# Designing a binder for the TonB C-terminal domain

The target is the C-terminal domain of TonB from Moheibacter sediminis.

Target sequence: MIIYTIRQIQSNSDTQNEKPIIYTAIEKEAVFKGGDSKLNQYISQHLNIPESAHNFSGKVIVNFVVNEDGSVSNIEIKQTIPIELKNEIEKLFKNMPNWTPAKSEGKNVKMRKIFPVLFSGNE

Starting minibinder sequence: GPITITPIKPAQEVTKKSILANILKGLGFPDDVKVDAEFDGNYAEMTIEDGDKIYKLDYIQVNVSYVDKEKGIVDVTVKIYDMRQVN

Predicted starting complex, target first:
């Protein structure tokens, strides 16, 4: 995973005719209650690892949406992984407790999240 | 590690082109590589063609967070979760 952080001044552009295509300022990100550490703990405790994936190792990148009510939807795994493992990960994310939703301009908003789940195999 | 990129002028310059240029620079690609990208809100995918080599960057997340909302100062965080050569 490669991370950039850029500090910039948002345009005060009431007079500007152009809109950012990818630029959405948020005040608070969507977070699993207790943060990534608690999310990892939740996954470790509740994910059923099927026999077909017992020796699977690697990183599974889960793409999903946290809704305004904190529910998780639009769960997507683009990588090719054992189908039974994919189904169990999707089931886990669908049944998660509600997240703390993202906020923008004082309102709850949808936010896309990406979370890597690491598998060491031989479990 | 994180890198610092020069502040961007008006909002239209926080565009696909501006973000892609900064990604290429941070990864050490030449300025003249062919780039194709698709954005869906805070999510992006990117293909880089550097000569005969083709690279795929999947699971790019772009988050913008206020540092100071009244002054319009933001942090733009780009996370690239997957990069591979595909040929």
């Amino acid at each position: 995973m490669i991370i950039y952080t850029i500090r910039q001044i948002q345009s005060n552009s009431d007079t500007q005719n152009e809109k950012p295509i990818i630029y959405t300022a948020i005040e608070k990100e969507a977070v699993f209650k207790g943060g990534d550490s608690k999310l990892n703990q939740y996954i470790s405790q509740h994910l059923n690892i099927p026999e077909s994936a017992h020796n699977f190792s690697g990183k599974v990148i889960v793409n999903f949406v946290v809704n305004e009510d904190g529910s998780v939807s639009n769960i997507e795994i683009k990588q090719t992984i054992p189908i039974e493992l994919k189904n169990e990960i999707e089931k886990l994310f669908k049944n998660m407790p509600n997240w703390t939703p993202a906020k923008s301009e004082g309102k709850n908003v949808k936010m896309r999240k990406i979370f890597p789940v690491l598998f060491s195999g031989n479990e | 590690g994180p890198i610092t990129i020069t502040p961007i002028k008006p909002a239209q310059e926080v565009t696909k082109k501006s973000i892609l240029a900064n990604i290429l620079k941070g990864l050490g690609f030449p300025d003249d590589v062919k780039v194709d990208a698709e954005f869906d809100g805070n999510y992006a995918e990117m293909t880089i063609e550097d000569g005969d080599k083709i690279y795929k960057l999947d699971y790019i997340q772009v988050n913008v967070s206020y540092v100071d909302k009244e002054k319009g100062i933001v942090d733009v965080t780009v996370k690239i979760y997957d990069m591979r050569q595909v040929n």

Every structure and outcome here is a computational prediction, not a laboratory measurement.

## Trial 1: p.Gly1Lys/p.Val78Thr

How would you describe the impact of p.Gly1Lys/p.Val78Thr on binding?

Prediction: Negligible, most likely. The binder gains a positive side chain at its N-terminus and a hydroxyl in strand 5. Neither version docks convincingly, so there are no reliable contacts to compare. The starting design remains the incumbent.

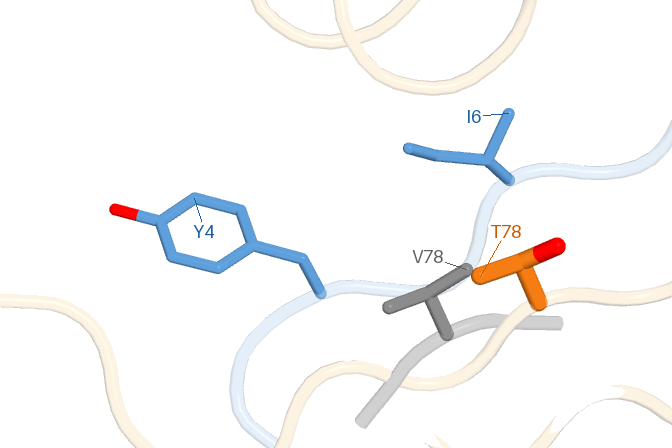
Binder p.Val78Thr with target Tyr4 and Ile6, showing the old side chain in gray, the new one in orange and target residues in blue. The close-ups each come from a single predicted structure, whose polar contacts are dashed; the text counts only contacts that most of the models share.

## Trial 2: p.Pro2Tyr

How should the p.Pro2Tyr variant rank against the incumbent?

Prediction: About level with it. An aromatic ring replaces a rigid proline in the binder's opening loop, but its placement on the target stays uncertain. The substitution is dropped.

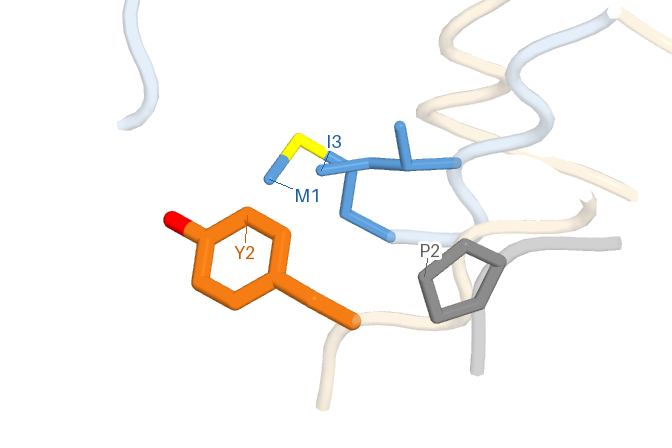
Binder p.Pro2Tyr with target Met1 and Ile3, the old binder laid onto the new pose.

## Trial 3: p.Gln12Ala

Would p.Gln12Ala tighten or loosen the grip on the target?

Prediction: Neither, likely. Ala12, in the binder's helix 1, forms a backbone hydrogen bond with target Tyr23. That bond brings no clear predicted gain, and the incumbent stands.

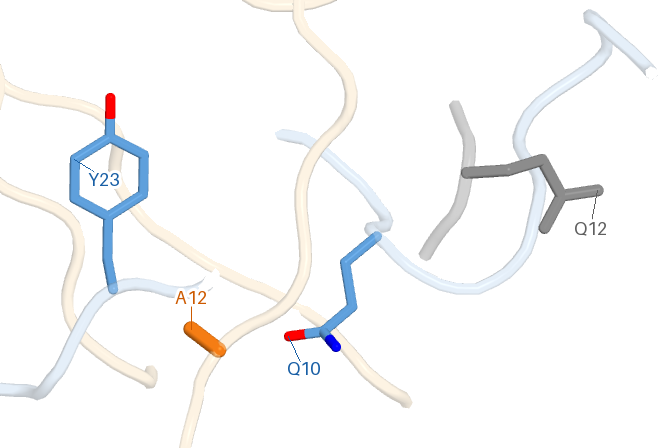
Binder p.Gln12Ala with target Gln10 and Tyr23, the old binder laid onto the new pose.

## Trial 4: p.Tyr59His/p.Val78Arg

Would the binder bind better or worse after p.Tyr59His/p.Val78Arg?

Prediction: Worse, apparently. A binder loop gets a smaller, more polar ring, and strand 5 trades a compact hydrophobic residue for a long, charged one. With no trustworthy pose, contacts cannot explain the decline. Both substitutions are discarded.

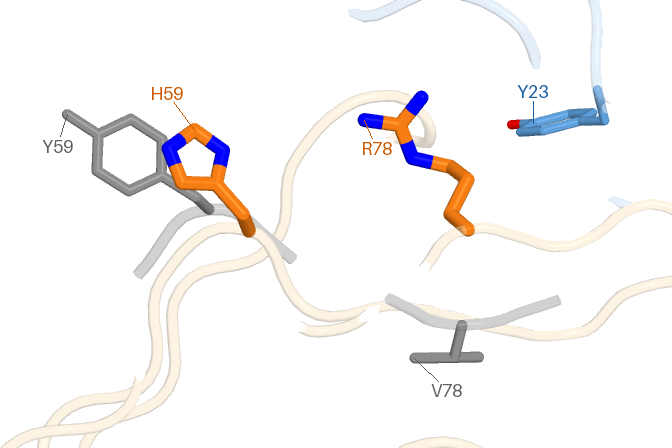
Binder p.Tyr59His/p.Val78Arg with target Tyr23, the old binder laid onto the new pose.

## Trial 5: p.Gln12Leu/p.Val67Tyr/p.Tyr81Phe

What impact does p.Gln12Leu/p.Val67Tyr/p.Tyr81Phe have on binding?

Prediction: Probably very little. The binder's helix 1 becomes greasier, strand 4 gains a ring, and a loop tyrosine loses its hydroxyl. Docking remains unresolved, and none of these is kept.

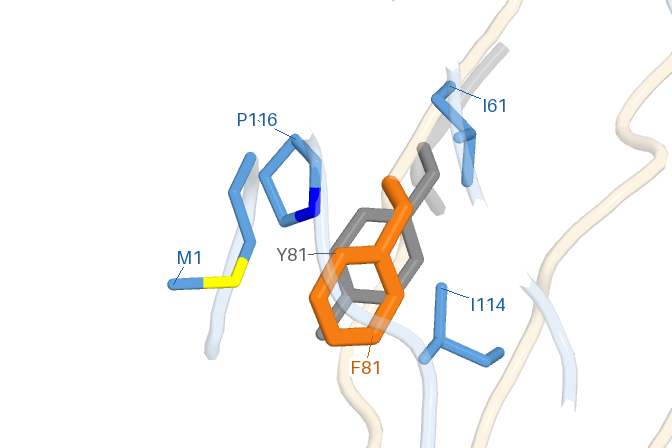
Binder p.Tyr81Phe with target Met1, Ile61, Ile114 and Pro116.

## Trial 6: p.Val78Ile

Where does the p.Val78Ile variant rank against the incumbent?

Prediction: Above it. The binder now has a credible pose, with Ile78 in strand 5 hydrogen bonding, backbone to backbone, with target Tyr4. Isoleucine keeps valine's strand-friendly branching and adds hydrophobic bulk, which may help seat the strand in a way that polar threonine and charged arginine do not. This variant becomes the incumbent.

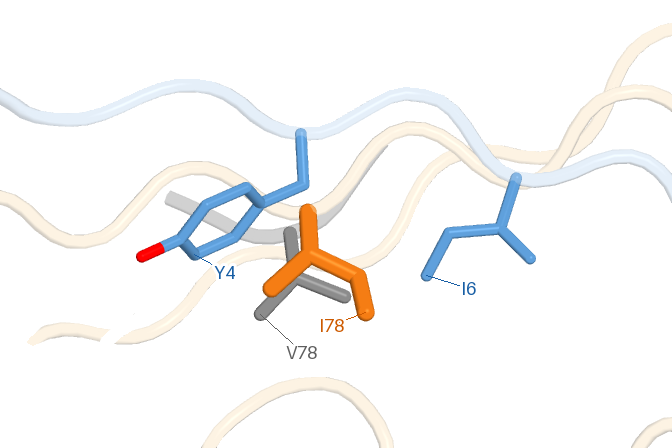
Binder p.Val78Ile with target Tyr4 and Ile6.

## Trial 7: p.Tyr43Glu/p.Asn63Phe

Does p.Tyr43Glu/p.Asn63Phe tighten or loosen the grip?

Prediction: It should tighten it. In binder strand 2, Tyr43 hydrogen bonds to target Lys78 and rests against Lys78, Arg112 and Ile114. Glu43 keeps only Arg112 as a partner, but forms a salt bridge with it. In binder strand 4, Phe63 trades the asparagine's hydrogen bond to target Glu29 for packing against Ile26, Glu29 and Met111.

Elsewhere, binder Ile78 meets target Ile6, while binder Asp40 loses its salt bridge to Arg112. Charge pairing, hydrophobic burial or both could explain the gain, and both substitutions are carried forward.

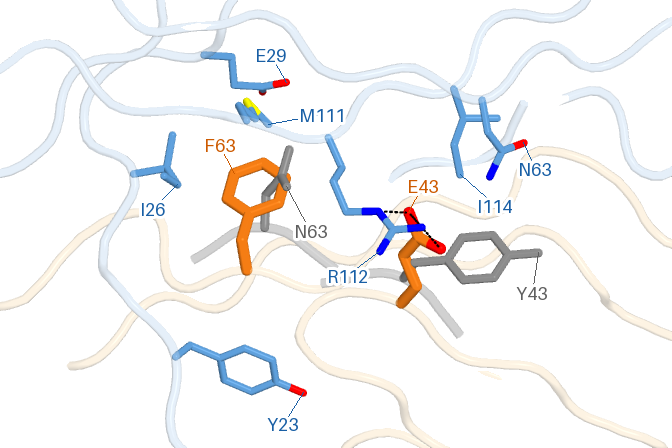
Binder p.Tyr43Glu/p.Asn63Phe with target Tyr23, Ile26, Glu29, Asn63, Met111, Arg112 and Ile114.

## Trial 8: p.Lys9His/p.Asp40Glu/p.Gln61Asn

Is binding better or worse after p.Lys9His/p.Asp40Glu/p.Gln61Asn?

Prediction: Much worse. In the incumbent, Lys9 (loop) and Asp40 (strand 1) have no lasting target contacts, while Gln61 (strand 4) hydrogen bonds to the backbone of target Arg112. The variant no longer docks reliably, and no single substitution can be blamed. The incumbent stays.

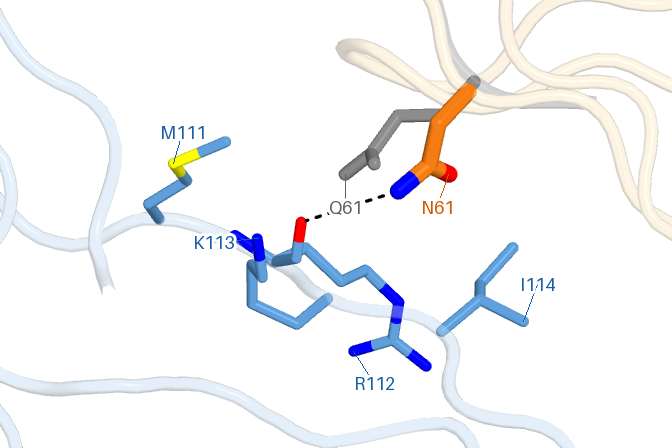
Binder p.Gln61Asn with target Met111, Arg112, Lys113 and Ile114.

## Trial 9: p.Glu13Asp/p.Phe39Met/p.Glu45Met

How would you describe the effect of p.Glu13Asp/p.Phe39Met/p.Glu45Met on binding?

Prediction: Negative, most likely. In binder helix 1, Glu13 grazes target Gln10 and Pro20, whereas Asp13 sits near the like charge of target Asp14. In strand 1, Met39 only brushes target Ile21, against which the phenylalanine packs. In strand 2, neutral Met45 forfeits the salt bridge to target Lys78. Any of these could contribute, and all are dropped.

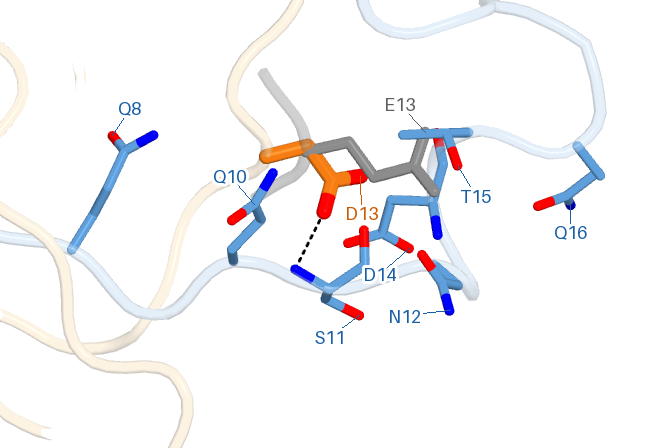
Binder p.Glu13Asp with target Gln8, Gln10, Ser11, Asn12, Asp14, Thr15 and Gln16.

## Trial 10: p.Ile3Pro/p.Ala11Glu/p.Glu43Asp

How should p.Ile3Pro/p.Ala11Glu/p.Glu43Asp rank against the incumbent?

Prediction: Below it. Binder positions 3 (loop) and 11 (helix 1) make no steady target contact before or after, and the shorter Asp43 keeps the packing and salt bridge with target Arg112. Other packing reshuffles, with binder Phe63 leaving target Glu29, for example, but the cause of the decline is unclear. The incumbent is retained.

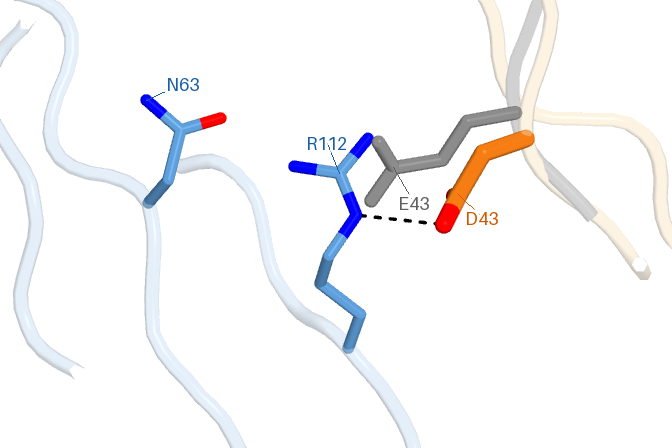
Binder p.Glu43Asp with target Asn63 and Arg112.

## Trial 11: p.Ile80Arg

Would p.Ile80Arg tighten or loosen the grip?

Prediction: Loosen it greatly. Binder Ile80, in strand 5, pairs its backbone with target Ile2, and with arginine there the pose becomes unreliable. A branched hydrophobic residue probably supports this strand pairing better than a flexible, charged one. Ile80 stays.

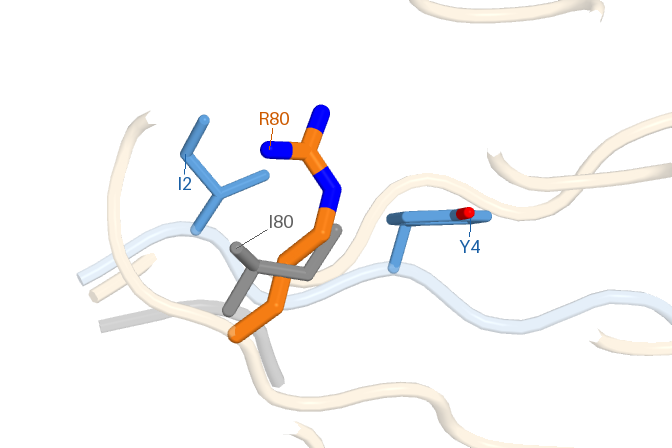
Binder p.Ile80Arg with target Ile2 and Tyr4.

## Trial 12: p.Gly26Lys/p.Gln61Asn/p.Val76Ile

Would the binder bind better or worse with p.Gly26Lys/p.Gln61Asn/p.Val76Ile?

Prediction: Far better. In binder helix 1, Gly26 offers a backbone hydrogen bond to target Tyr4, whereas Lys26 lies against Ile2 and Tyr4, plausibly using its long hydrocarbon stem. Binder Asn61 exchanges the glutamine's bond to the target Arg112 backbone for packing against Ile114. In strand 5, Ile76 keeps the backbone bond to target Ile6 and now packs against it too.

The pose shifts: binder Asn22 packs against and hydrogen bonds to target Tyr4, and binder Asp40 regains its salt bridge with Arg112. Fuller coverage of hydrophobic side chains may explain the gain, though credit cannot be divided. All three substitutions enter the incumbent.

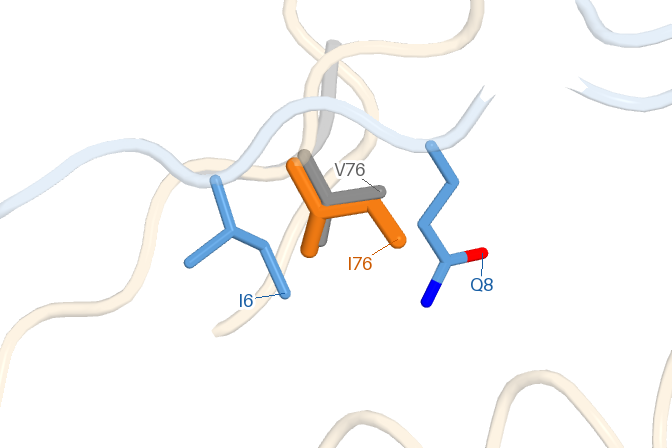
Binder p.Val76Ile with target Ile6 and Gln8.

## Trial 13: p.Lys9His/p.Asp36Thr/p.Asp40Glu

What is the impact of p.Lys9His/p.Asp36Thr/p.Asp40Glu on binding?

Prediction: Strongly negative. Binder positions 9 and 36 (strand 1) have no steady hold on the target in either version. Glu40 keeps the aspartate's charge yet loses the salt bridge to target Arg112, so side-chain length may matter. Binder Ser18 also loses its hydrogen bond to target Gln8. The set is rejected.

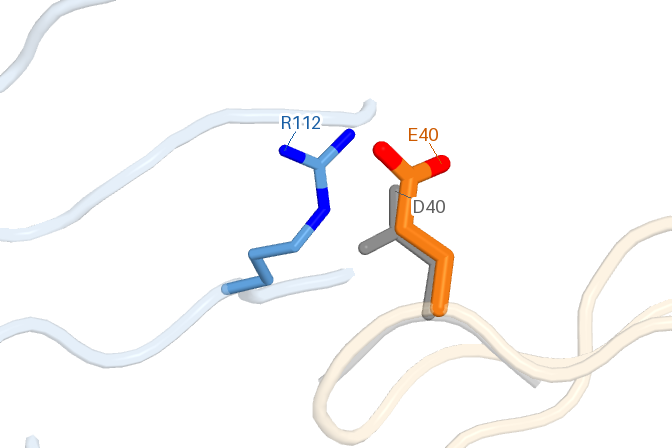
Binder p.Asp40Glu with target Arg112.

## Trial 14: p.Tyr66Glu

Where does p.Tyr66Glu rank against the incumbent?

Prediction: Far below it. Binder Tyr66, in strand 4, only skims target Arg7 and Ala25, and Glu66 makes no lasting contact. The pose shifts, undoing the packing of binder Asn22, Asn42 and Asp75 against target Tyr4, Arg112 and Arg7, respectively. The ring may help position its neighbors more than its light contacts suggest. Tyr66 is kept.

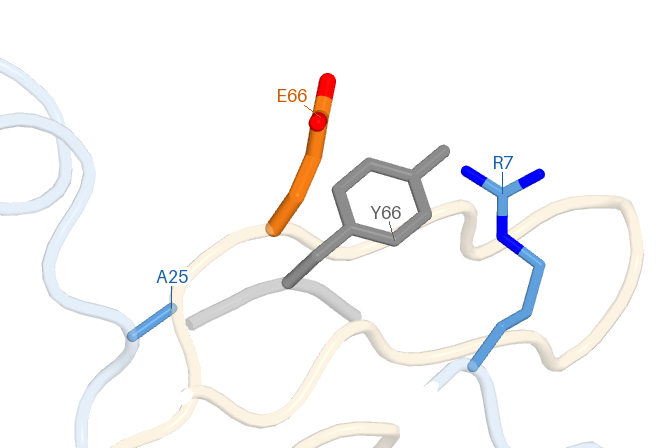
Binder p.Tyr66Glu with target Arg7 and Ala25.

## Trial 15: p.Thr77Ile

Does p.Thr77Ile tighten or loosen the grip?

Prediction: It should loosen it sharply. Binder Thr77, in strand 5, hydrogen bonds to target Thr5. Isoleucine lacks the hydroxyl and makes only glancing contact with target Ile3, Tyr4 and Thr5. Neighboring side chains on a strand point opposite ways, which may be why isoleucine suits positions 76 and 78 but not 77. Threonine stays.

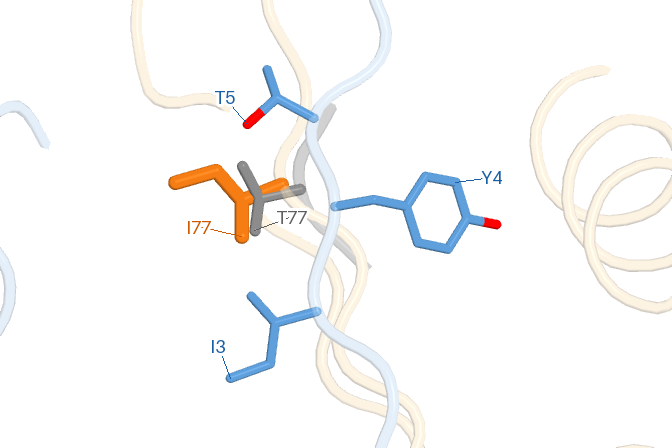
Binder p.Thr77Ile with target Ile3, Tyr4 and Thr5.

## Trial 16: p.Glu43Leu

Is binding better or worse after p.Glu43Leu?

Prediction: Considerably worse. Binder Glu43 now hydrogen bonds to target Asn63 as well as forming its salt bridge with Arg112. Leu43 packs against Arg112 and Ile114 but can make neither polar interaction, and the extra hydrophobic contact apparently does not compensate. Glu43 remains.

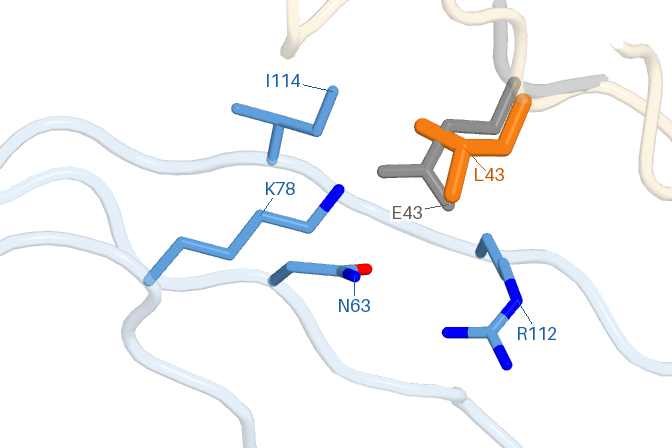
Binder p.Glu43Leu with target Asn63, Lys78, Arg112 and Ile114.

## Trial 17: p.Lys9His/p.Lys16Arg/p.Asp40Glu

How would you describe the impact of p.Lys9His/p.Lys16Arg/p.Asp40Glu?

Prediction: Very negative, most likely. Of these binder residues, Lys9 and Lys16 (helix 1) lack steady target contacts, while Asp40 pairs with target Arg112. The variant has no dependable pose and is discarded. Trials 8 and 13 share p.Lys9His/p.Asp40Glu, which casts suspicion on that pair without separating its members.

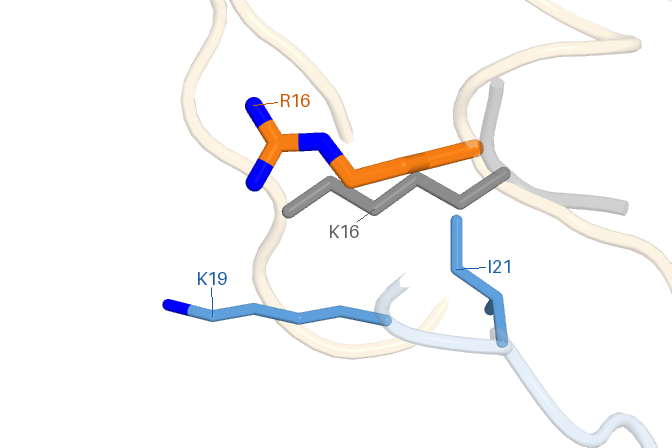
Binder p.Lys16Arg with target Lys19 and Ile21.

## The best design and what this target wants

The best design comes from trial 12 and carries p.Gly26Lys/p.Tyr43Glu/p.Gln61Asn/p.Asn63Phe/p.Val76Ile/p.Val78Ile. It is predicted to bind far better than the start, with a confidently modelled interface.

Final sequence: GPITITPIKPAQEVTKKSILANILKKLGFPDDVKVDAEFDGNEAEMTIEDGDKIYKLDYINVFVSYVDKEKGIVDITIKIYDMRQVN

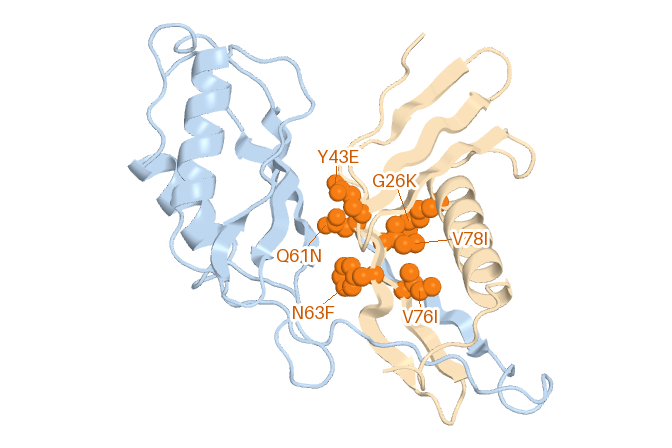
The final complex, with the target pale blue, the binder pale orange and side chains that differ from the start as orange spheres.

The predictions favor a binder that pairs a strand with the target's N-terminal strand. Binder Gly72, Val74, Ile76, Ile78 and Ile80 form backbone bonds with target Gln10, Gln8, Ile6, Tyr4 and Ile2, respectively. Branched hydrophobic side chains suit positions 76, 78 and 80, while the opposite face appears to want polar partners: Thr77 for target Thr5 and Asp75 for target Arg7. From the binder's helix, Asn22 and Lys26 help cover target Tyr4.

Beside this strand, the favored design places Phe63 against target Ile26 and Met111, and Tyr59 and Asn61 against target Ile114. Acidic side chains meet the target's positive charges, with Asp40 and Glu43 at Arg112 and Glu45 at Lys78.

The predictions argue against arginine at binder position 80, replacing Thr77 or Glu43 with hydrophobic residues, and trading the ring of Tyr66 for an acid. Combining His9 with Glu40 also looks best avoided, although neither is tested alone.